The target is the dynein light chain from Strongyloidea.

Target sequence: MNFASRRKMSARRRESRRWRDPLEKALRPENILLKETNASKAKASDAILLLGRAIEECGIENEIATFLKKKFDEKHGDTWQCIVGRNFGMHLDCVEFIHMYISKISILLFRC

Starting binder sequence: GRHRLRVEHINEAGEPKVIELTKDAPEIDLTIEADFDPARRHLTLEISIEADNGSIFAILELPVPPQ

Here is the predicted structure of the unmutated complex.
């Protein structure tokens, strides 16, 4: 891999890509569901609050992942990872994770 | 390993299917964008996977060992 390159190497395929769709206007932060976590209550509560902010501030789903990862890195240290998507399941072996839902969107915030 | 991630596609009926990344995999639209931070020596990956009725976007940040 050329680590000096910052250009996109993939071709964009089509306008119908799900991760480019605008967030649904009906998404409400109070409808965020905490599915599962092994993190402290304080971290889990913060993740829920930050997801609520992401829903209000972000225009597309992939921006949620970037928003949450960056905010968690800033507030909680370490290097966090984030996965956002629909209709997927995960098997995860990690140190700390917070799994949330809003509508059909699944959000996994974790560190290894 | 300690850091395994296995992705499953869940169909509209809520039934999981494992997506294997082989030449026989279901139709998958995969995009990977990489950004290296030389000061921190971290590689940030933005990974998008889209299938017929499912999608994933992942942002992963990995340390890169010195060469």
């Amino acid at each position: 891999m050329n680590f000096a390159s910052r250009r996109k190497m993939s071709a964009r395929r089509r306008e119908s890509r799900r991760w480019r769709d605008p967030l649904e206007k009906a998404l409400r932060p109070e409808n965020i569901l905490l599915k599962e976590t092994n993190a402290s209550k304080a971290k889990a509560s913060d993740a829920i609050l930050l997801l609520g902010r992401a829903i209000e501030e972000c225009g597309i789903e992939n921006e949620i992942a970037t928003f949450l990862k960056k905010k968690f890195d800033e507030k909680h240290g370490d290097t966090w990872q984030c996965i956002v998507g629909r209709n997927f399941g995960m098997h995860l072996d990690c140190v700390e994770f917070i799994h949330m839902y809003i509508s059909k969107i699944s959000i996994l915030l974790f560190r290894c | 390993g300690r850091h395994r991630l296995r992705v499953e596609h869940i169909n509209e009926a809520g039934e999981p299917k494992v997506i294997e990344l082989t030449k026989d995999a279901p139709e998958i639209d995969l995009t990977i964008e990489a950004d290296f931070d030389p000061a921190r020596r971290h590689l940030t990956l933005e990974i998008s996977i889209e299938a017929d009725n499912g999608s994933i976007f992942a942002i992963l940040e990995l340390p890169v060992p010195p060469q």

All structures are predicted, and every binding outcome is computed from them rather than measured.

## Design 1

Glu50Ile + Ile56Glu is predicted to diminish binding relative to the starting binder, which remains the incumbent. Neither sequence docks convincingly, so no contacts explain the difference.

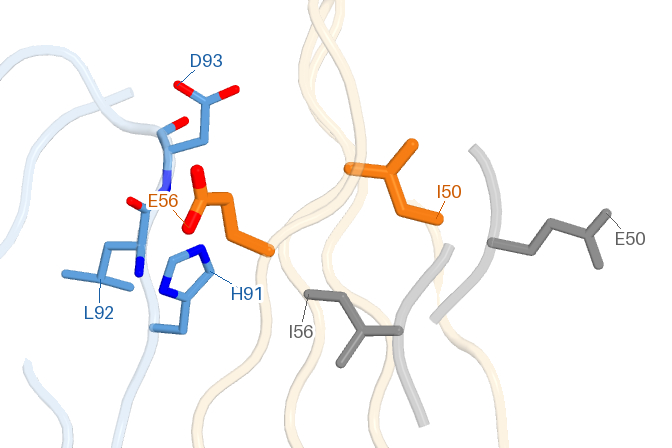
Glu50Ile + Ile56Glu near target His91, Leu92 and Asp93, with the old binder overlaid on the new pose (old side chains gray, new ones orange, target residues blue). Each close-up shows one of several predicted models, with close polar atoms joined by dashes; the text counts only contacts that most of the models share.

## Design 2

His9Phe is expected to enhance affinity, and this design becomes the incumbent. Whereas the starting binder has no reliable placement, the new phenylalanine in strand 1 rests against target Phe88. A nonpolar ring plausibly suits this aromatic neighbor better than histidine does.

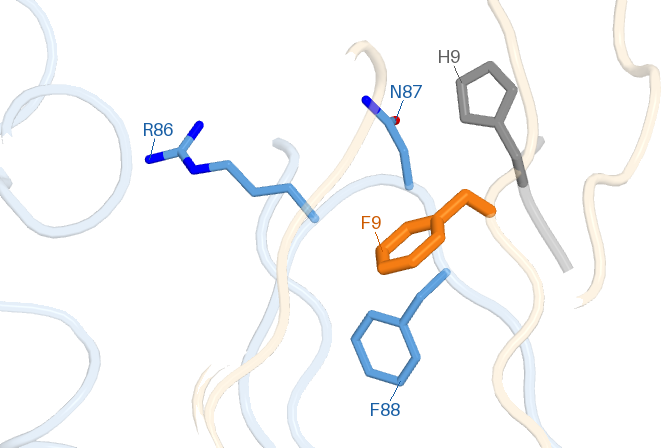
His9Phe beside target Arg86, Asn87 and Phe88.

## Design 3

Ile10His + Glu50Arg is predicted to boost binding, and both mutations are carried forward. Binder position 10 keeps its backbone hydrogen bond with target Asn87 and adds packing against Phe88. Position 50 goes from grazing target Ser16 and Arg17 to grazing Arg20. The added packing may help, but the binder also moves, and neither mutation is isolated.

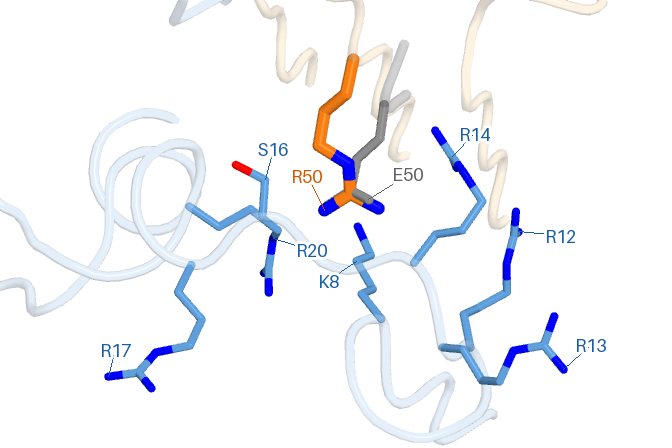
Glu50Arg near target residues including Ser16, Arg17 and Arg20.

## Design 4

His10Val + Val18Thr + Lys23Met is expected to enhance affinity greatly, making this the incumbent. The binder repositions: residue 10 leaves target Asn87 and Phe88, while residue 18, previously unengaged, forms a backbone hydrogen bond from strand 2 to target Asp93. Met23 only skims target residues 86 to 88.

Binder Phe9 and Asn11 now engage target Cys112, and binder Lys17 meets Asp93, while binder Glu8 releases target Gly89 and His91. The gain may reflect a new strand pairing, but no single mutation can be credited.

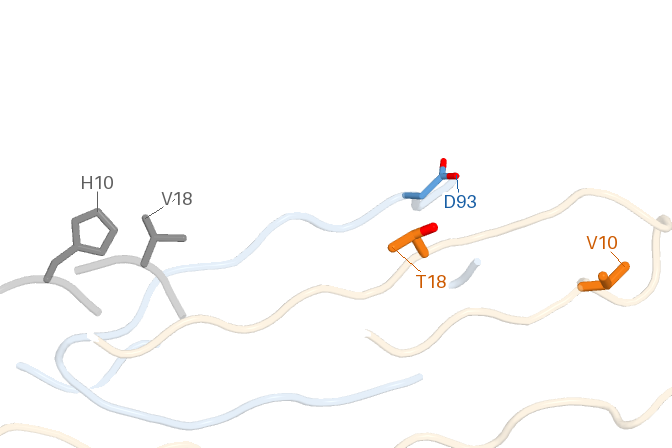
His10Val + Val18Thr with target Asp93, the old binder overlaid on the new pose.

## Design 5

Leu30Trp leaves predicted affinity essentially unchanged and is not kept. In strand 3, leucine merely brushes target Arg6, whereas tryptophan lies along Arg6 through Met9 in a shifted pose. More contact with this N-terminal stretch brings no evident benefit.

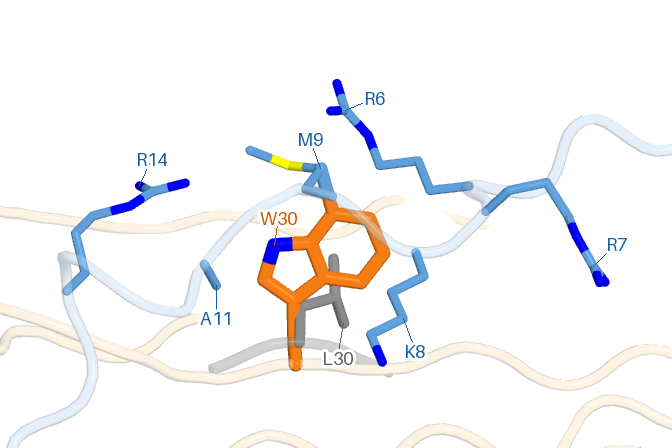
Leu30Trp beside target Arg6 through Met9, with the old binder overlaid on the new pose.

## Design 6

Arg6Ser + Ile19Arg + Glu33Asp is predicted to diminish binding sharply, so the incumbent stands. Binder positions 6 and 33 lose only glancing contacts. Ile19 sits against target Leu92, Phe110 and Cys112, and arginine occupies the same patch while adding a hydrogen bond to target Gln81. Placing a charge on this hydrophobic surface is the likeliest cost, although it is not tested alone.

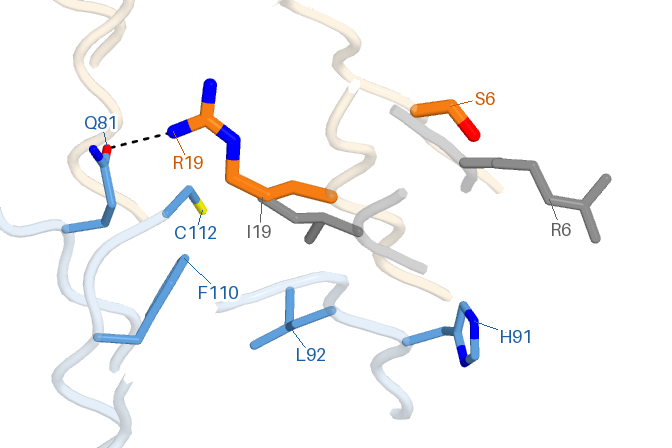
Arg6Ser + Ile19Arg with target Gln81, Leu92, Phe110 and Cys112.

## Design 7

With Glu8Ser + Thr18Ser, expected affinity holds steady and the incumbent stays. Position 8 loses a faint contact with target Met1. Ser18 preserves the bond to target Asp93, a main-chain interaction that apparently does not need threonine's methyl group.

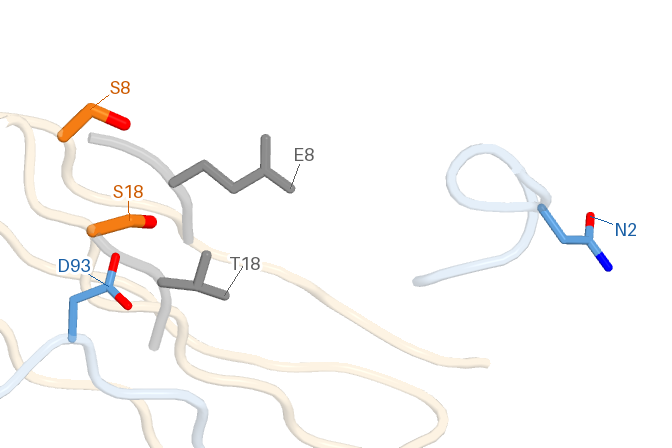
Glu8Ser + Thr18Ser with target Asn2 and Asp93.

## Design 8

Thr22Val + Asn53His + Ala58Phe is expected to reduce affinity and is set aside. Val22 retains backbone pairing with target Gly89 but lacks the hydroxyl that also bonds to it. His53 keeps the loop's backbone bond to target Asn87. In strand 5, Phe58 presses against target Ile83 and Phe110, where alanine hardly reaches the surface. The pose changes, with binder Leu21 gaining target Phe88 and Met90 and binder Ile19 losing Cys112. The bulky ring may drive this movement, but the effects cannot be separated.

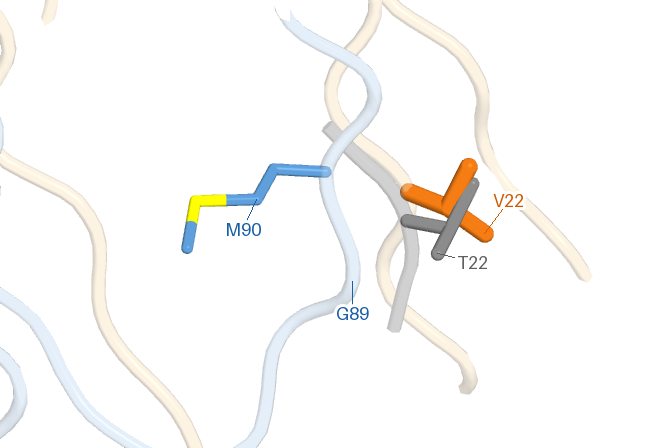
Thr22Val beside target Gly89 and Met90.

## Design 9

Glu20His + Thr22Asn + Ile56Val makes little difference to predicted binding and is not adopted. Backbone bonds to target His91 and Gly89 persist, with added packing on both, and Val56 still meets target Phe88. Position 22 again loses its side-chain hydrogen bond, suggesting that this loss alone does not explain design 8.

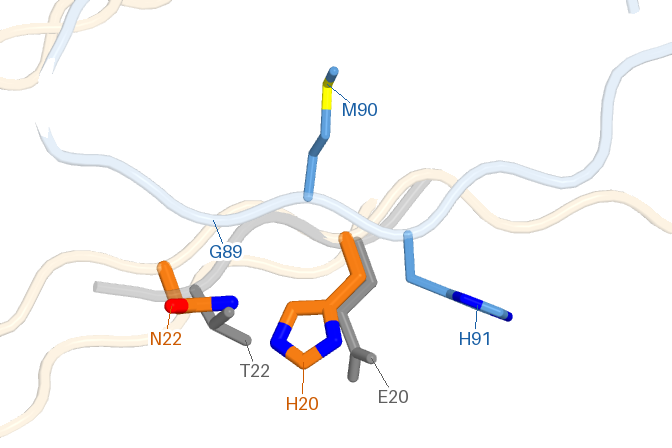
Glu20His + Thr22Asn along target Gly89, Met90 and His91.

## Design 10

Arg40Met + Ile59Arg + Glu61Tyr is expected to reduce affinity severely, leaving the incumbent in place. The variant cannot be placed reliably. In the incumbent, Ile59 nestles against target helix residues Ala65, Thr66 and Lys69 and pairs with the backbone of Cys82. Binder Glu61 forms a salt bridge with target Lys69, while Arg40 only grazes target Thr79. Disrupted packing, the lost charge pair or both could be responsible.

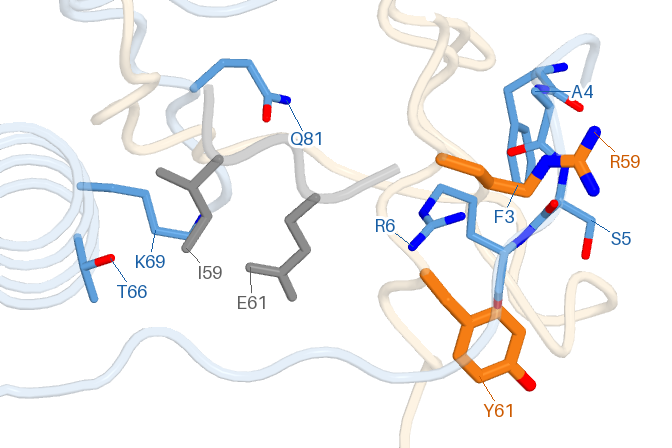
Ile59Arg + Glu61Tyr overlaid on the incumbent's pose, near target Thr66, Lys69 and Gln81.

## Design 11

For Thr31Leu + Ala58Leu, predicted affinity roughly matches that of the incumbent, which is retained. Position 31 trades a marginal contact with target Arg6 for packing on Met9, and Leu58 reaches target Ile83 more fully than alanine. Binder Leu21 gains packing while Thr22 loses its side-chain bond. Position 58 thus appears to accept a larger aliphatic residue without profiting from it.

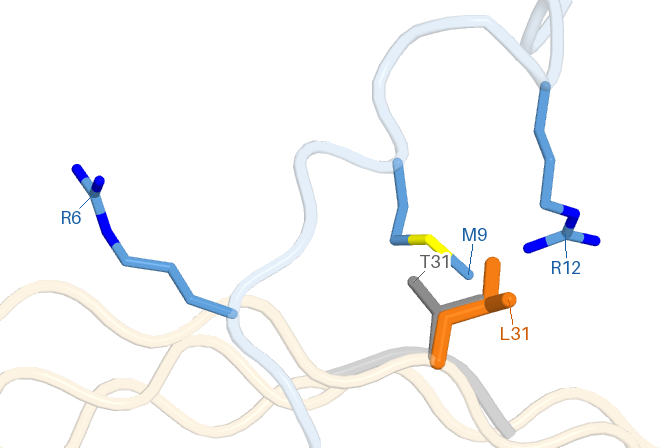
Thr31Leu near target Arg6, Met9 and Arg12.

## Design 12

Asn53His + Ile56Val is predicted to leave binding about the same and is not carried forward. The backbone bond to target Asn87 survives, and Val56 contacts target Gly85 as well as Phe88. Tolerance of His53 here points toward the other mutations as the source of the decline in design 8.

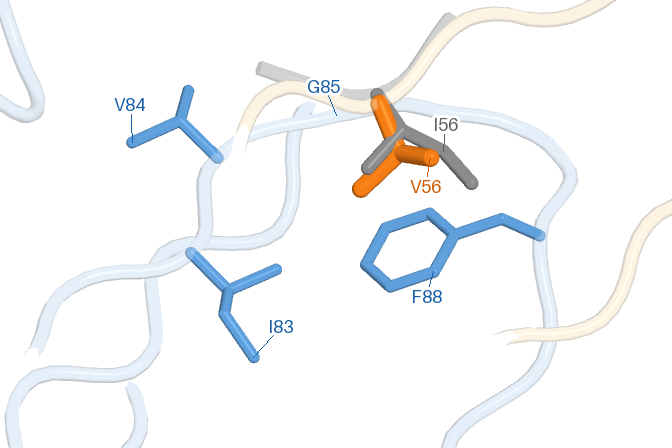
Ile56Val beside target Ile83, Val84, Gly85 and Phe88.

## Design 13

Ala58Thr + Leu60His is predicted to diminish binding substantially, and the incumbent remains. Both original residues touch the target only lightly. Thr58 now hydrogen-bonds to the backbone of target Cys82, and His60 to target Gln81. The binder shifts, and its Glu33 gains a salt bridge with target Lys8. These added contacts do not explain the loss; possibly polar groups on strand 5 cost more to desolvate than their bonds return.

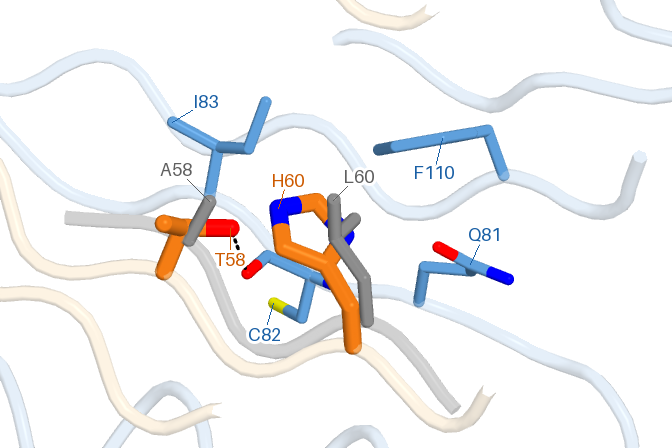
Ala58Thr + Leu60His with target Gln81, Cys82, Ile83 and Phe110.

## Design 14

Glu8Ala + Glu33Leu has no appreciable effect on expected affinity and is not kept. Only tenuous contacts with target Met1, Lys8 and Ser10 disappear, suggesting that both glutamates are peripheral.

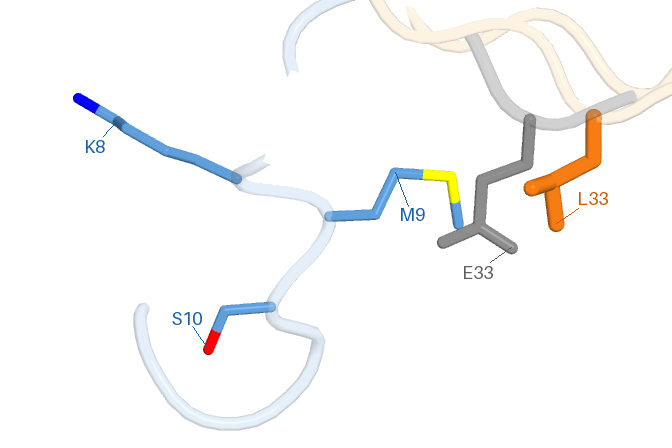
Glu33Leu near target Lys8, Met9 and Ser10.

## Design 15

Glu33Trp is neutral for predicted binding, so the incumbent stays. Tryptophan leans on target Lys8, which glutamate scarcely reaches. As in design 5, an aromatic contact from strand 3 to this region goes unrewarded.

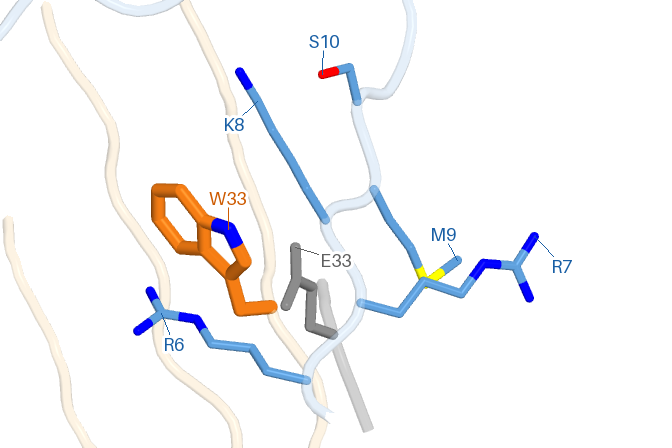
Glu33Trp alongside target Arg6 through Ser10.

## Design 16

After Glu33Asp + Leu45Val, expected affinity is much the same, and neither mutation is retained. Asp33 loses touch with the target, and position 45 in strand 4 has no stable target contact before or after. Tolerance of Asp33 strengthens the case against Ile19Arg in design 6.

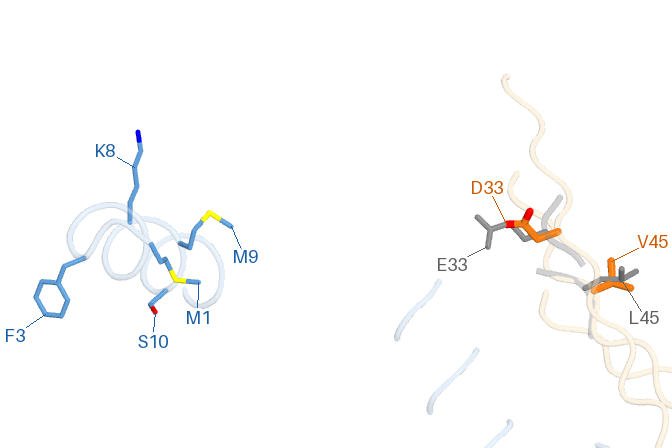
Glu33Asp + Leu45Val with target Met1, Phe3 and Lys8 through Ser10.

## Design 17

Glu20Asn + Glu33Gln is predicted to bind comparably to the incumbent and does not replace it. Asn20 keeps backbone pairing with target His91 and adds packing there, while Gln33 makes no lasting contact. Together with design 9, this suggests that position 20 needs no negative charge.

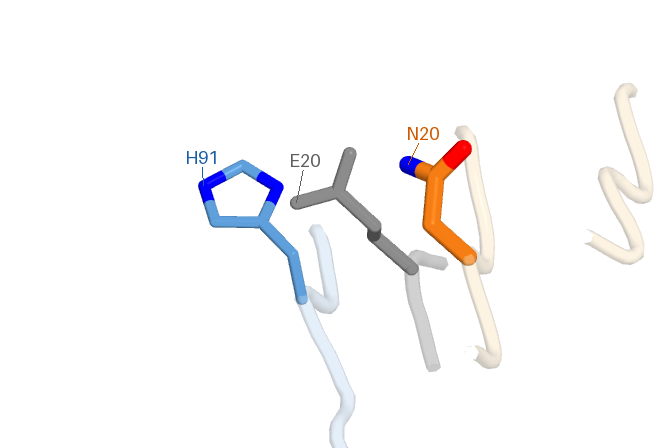
Glu20Asn beside target His91.

## Design 18

Glu33Leu + Ser55Glu + Leu60Ser is expected to reduce affinity greatly and is discarded. Binder Ser55 hydrogen-bonds to target Glu61 and pairs with the backbone of Arg86. Glutamate loses both bonds and instead lies against target Arg86 and Asn87, perhaps repelled by target Glu61. In the altered pose, Ser60 takes up contacts with target Ala65, Lys69, Gln81 and Cys82, and binder Ile59 loses Thr66, suggesting that strand 5 slips. Since Glu33Leu is tolerated in design 14, the other two mutations are the likelier causes.

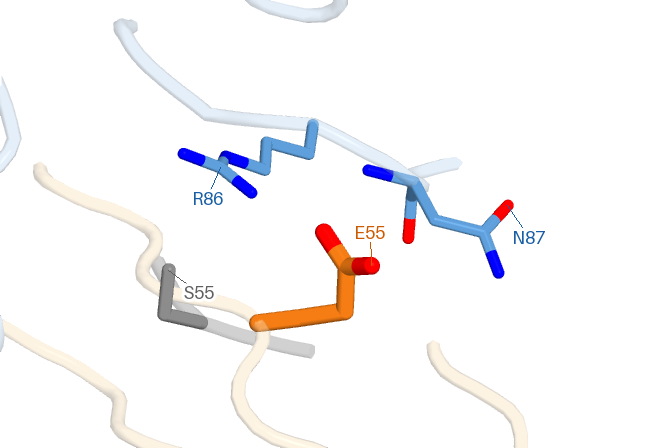
Ser55Glu beside target Arg86 and Asn87, with the old binder overlaid on the new pose.

## Design 19

Arg40Ile + Glu61Leu is predicted to diminish binding steeply, and the incumbent stands. No dependable docking remains. Leucine cannot reproduce binder Glu61's salt bridge with target Lys69, which seems valuable despite the like charge of target Asp73 nearby. However, Arg40 changes both here and in design 10, so its contribution cannot be excluded.

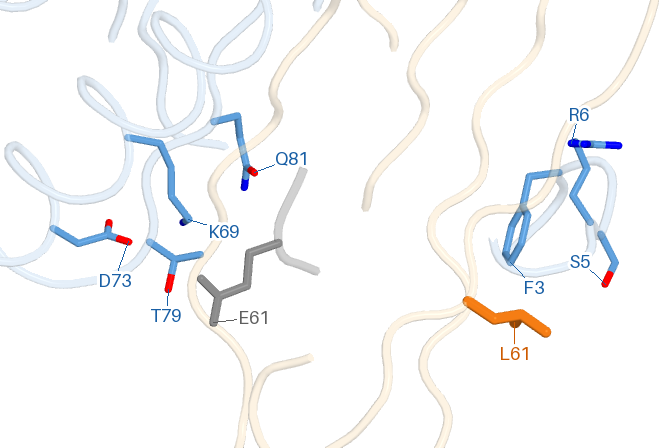
Glu61Leu overlaid on the incumbent's pose, near target Lys69, Asp73, Thr79 and Gln81.

## Sequence and interface

The best overall is design 4, carrying His9Phe + Ile10Val + Val18Thr + Lys23Met + Glu50Arg, with predicted binding far stronger than at the start and a confidently modelled interface.

Final binder sequence: GRHRLRVEFVNEAGEPKTIELTMDAPEIDLTIEADFDPARRHLTLEISIRADNGSIFAILELPVPPQ

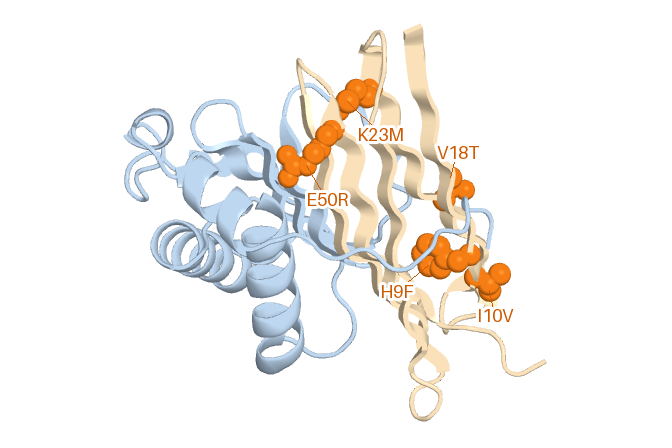
The final complex, with the target pale blue, the binder pale orange and side chains that differ from the start as orange spheres.

The predictions favor a binder that pairs backbones with the target along two strands. Binder positions 18, 20 and 22 bond to target Asp93, His91 and Gly89 and accept the polar replacements tried. Positions 55, 57, 59 and 61 bond to target Arg86, Val84, Cys82 and Gln81, and this strand appears less forgiving.

The favored design places hydrophobic side chains at binder position 9 against target Cys112, at 19 against Leu92 and Phe110, at 56 (isoleucine or valine) against Phe88, and at 57 and 59 against the target helix. A small hydroxyl residue at 55 complements target Glu61, and an acid at binder position 61 complements target Lys69.

On the evidence of combined mutations, the predictions disfavor arginine at 19 or 59, glutamate at 55, polar replacements for Leu60, and replacing binder Arg40 and Glu61 together. Extra packing from strand 3 onto the target's N-terminal stretch brings no predicted gain.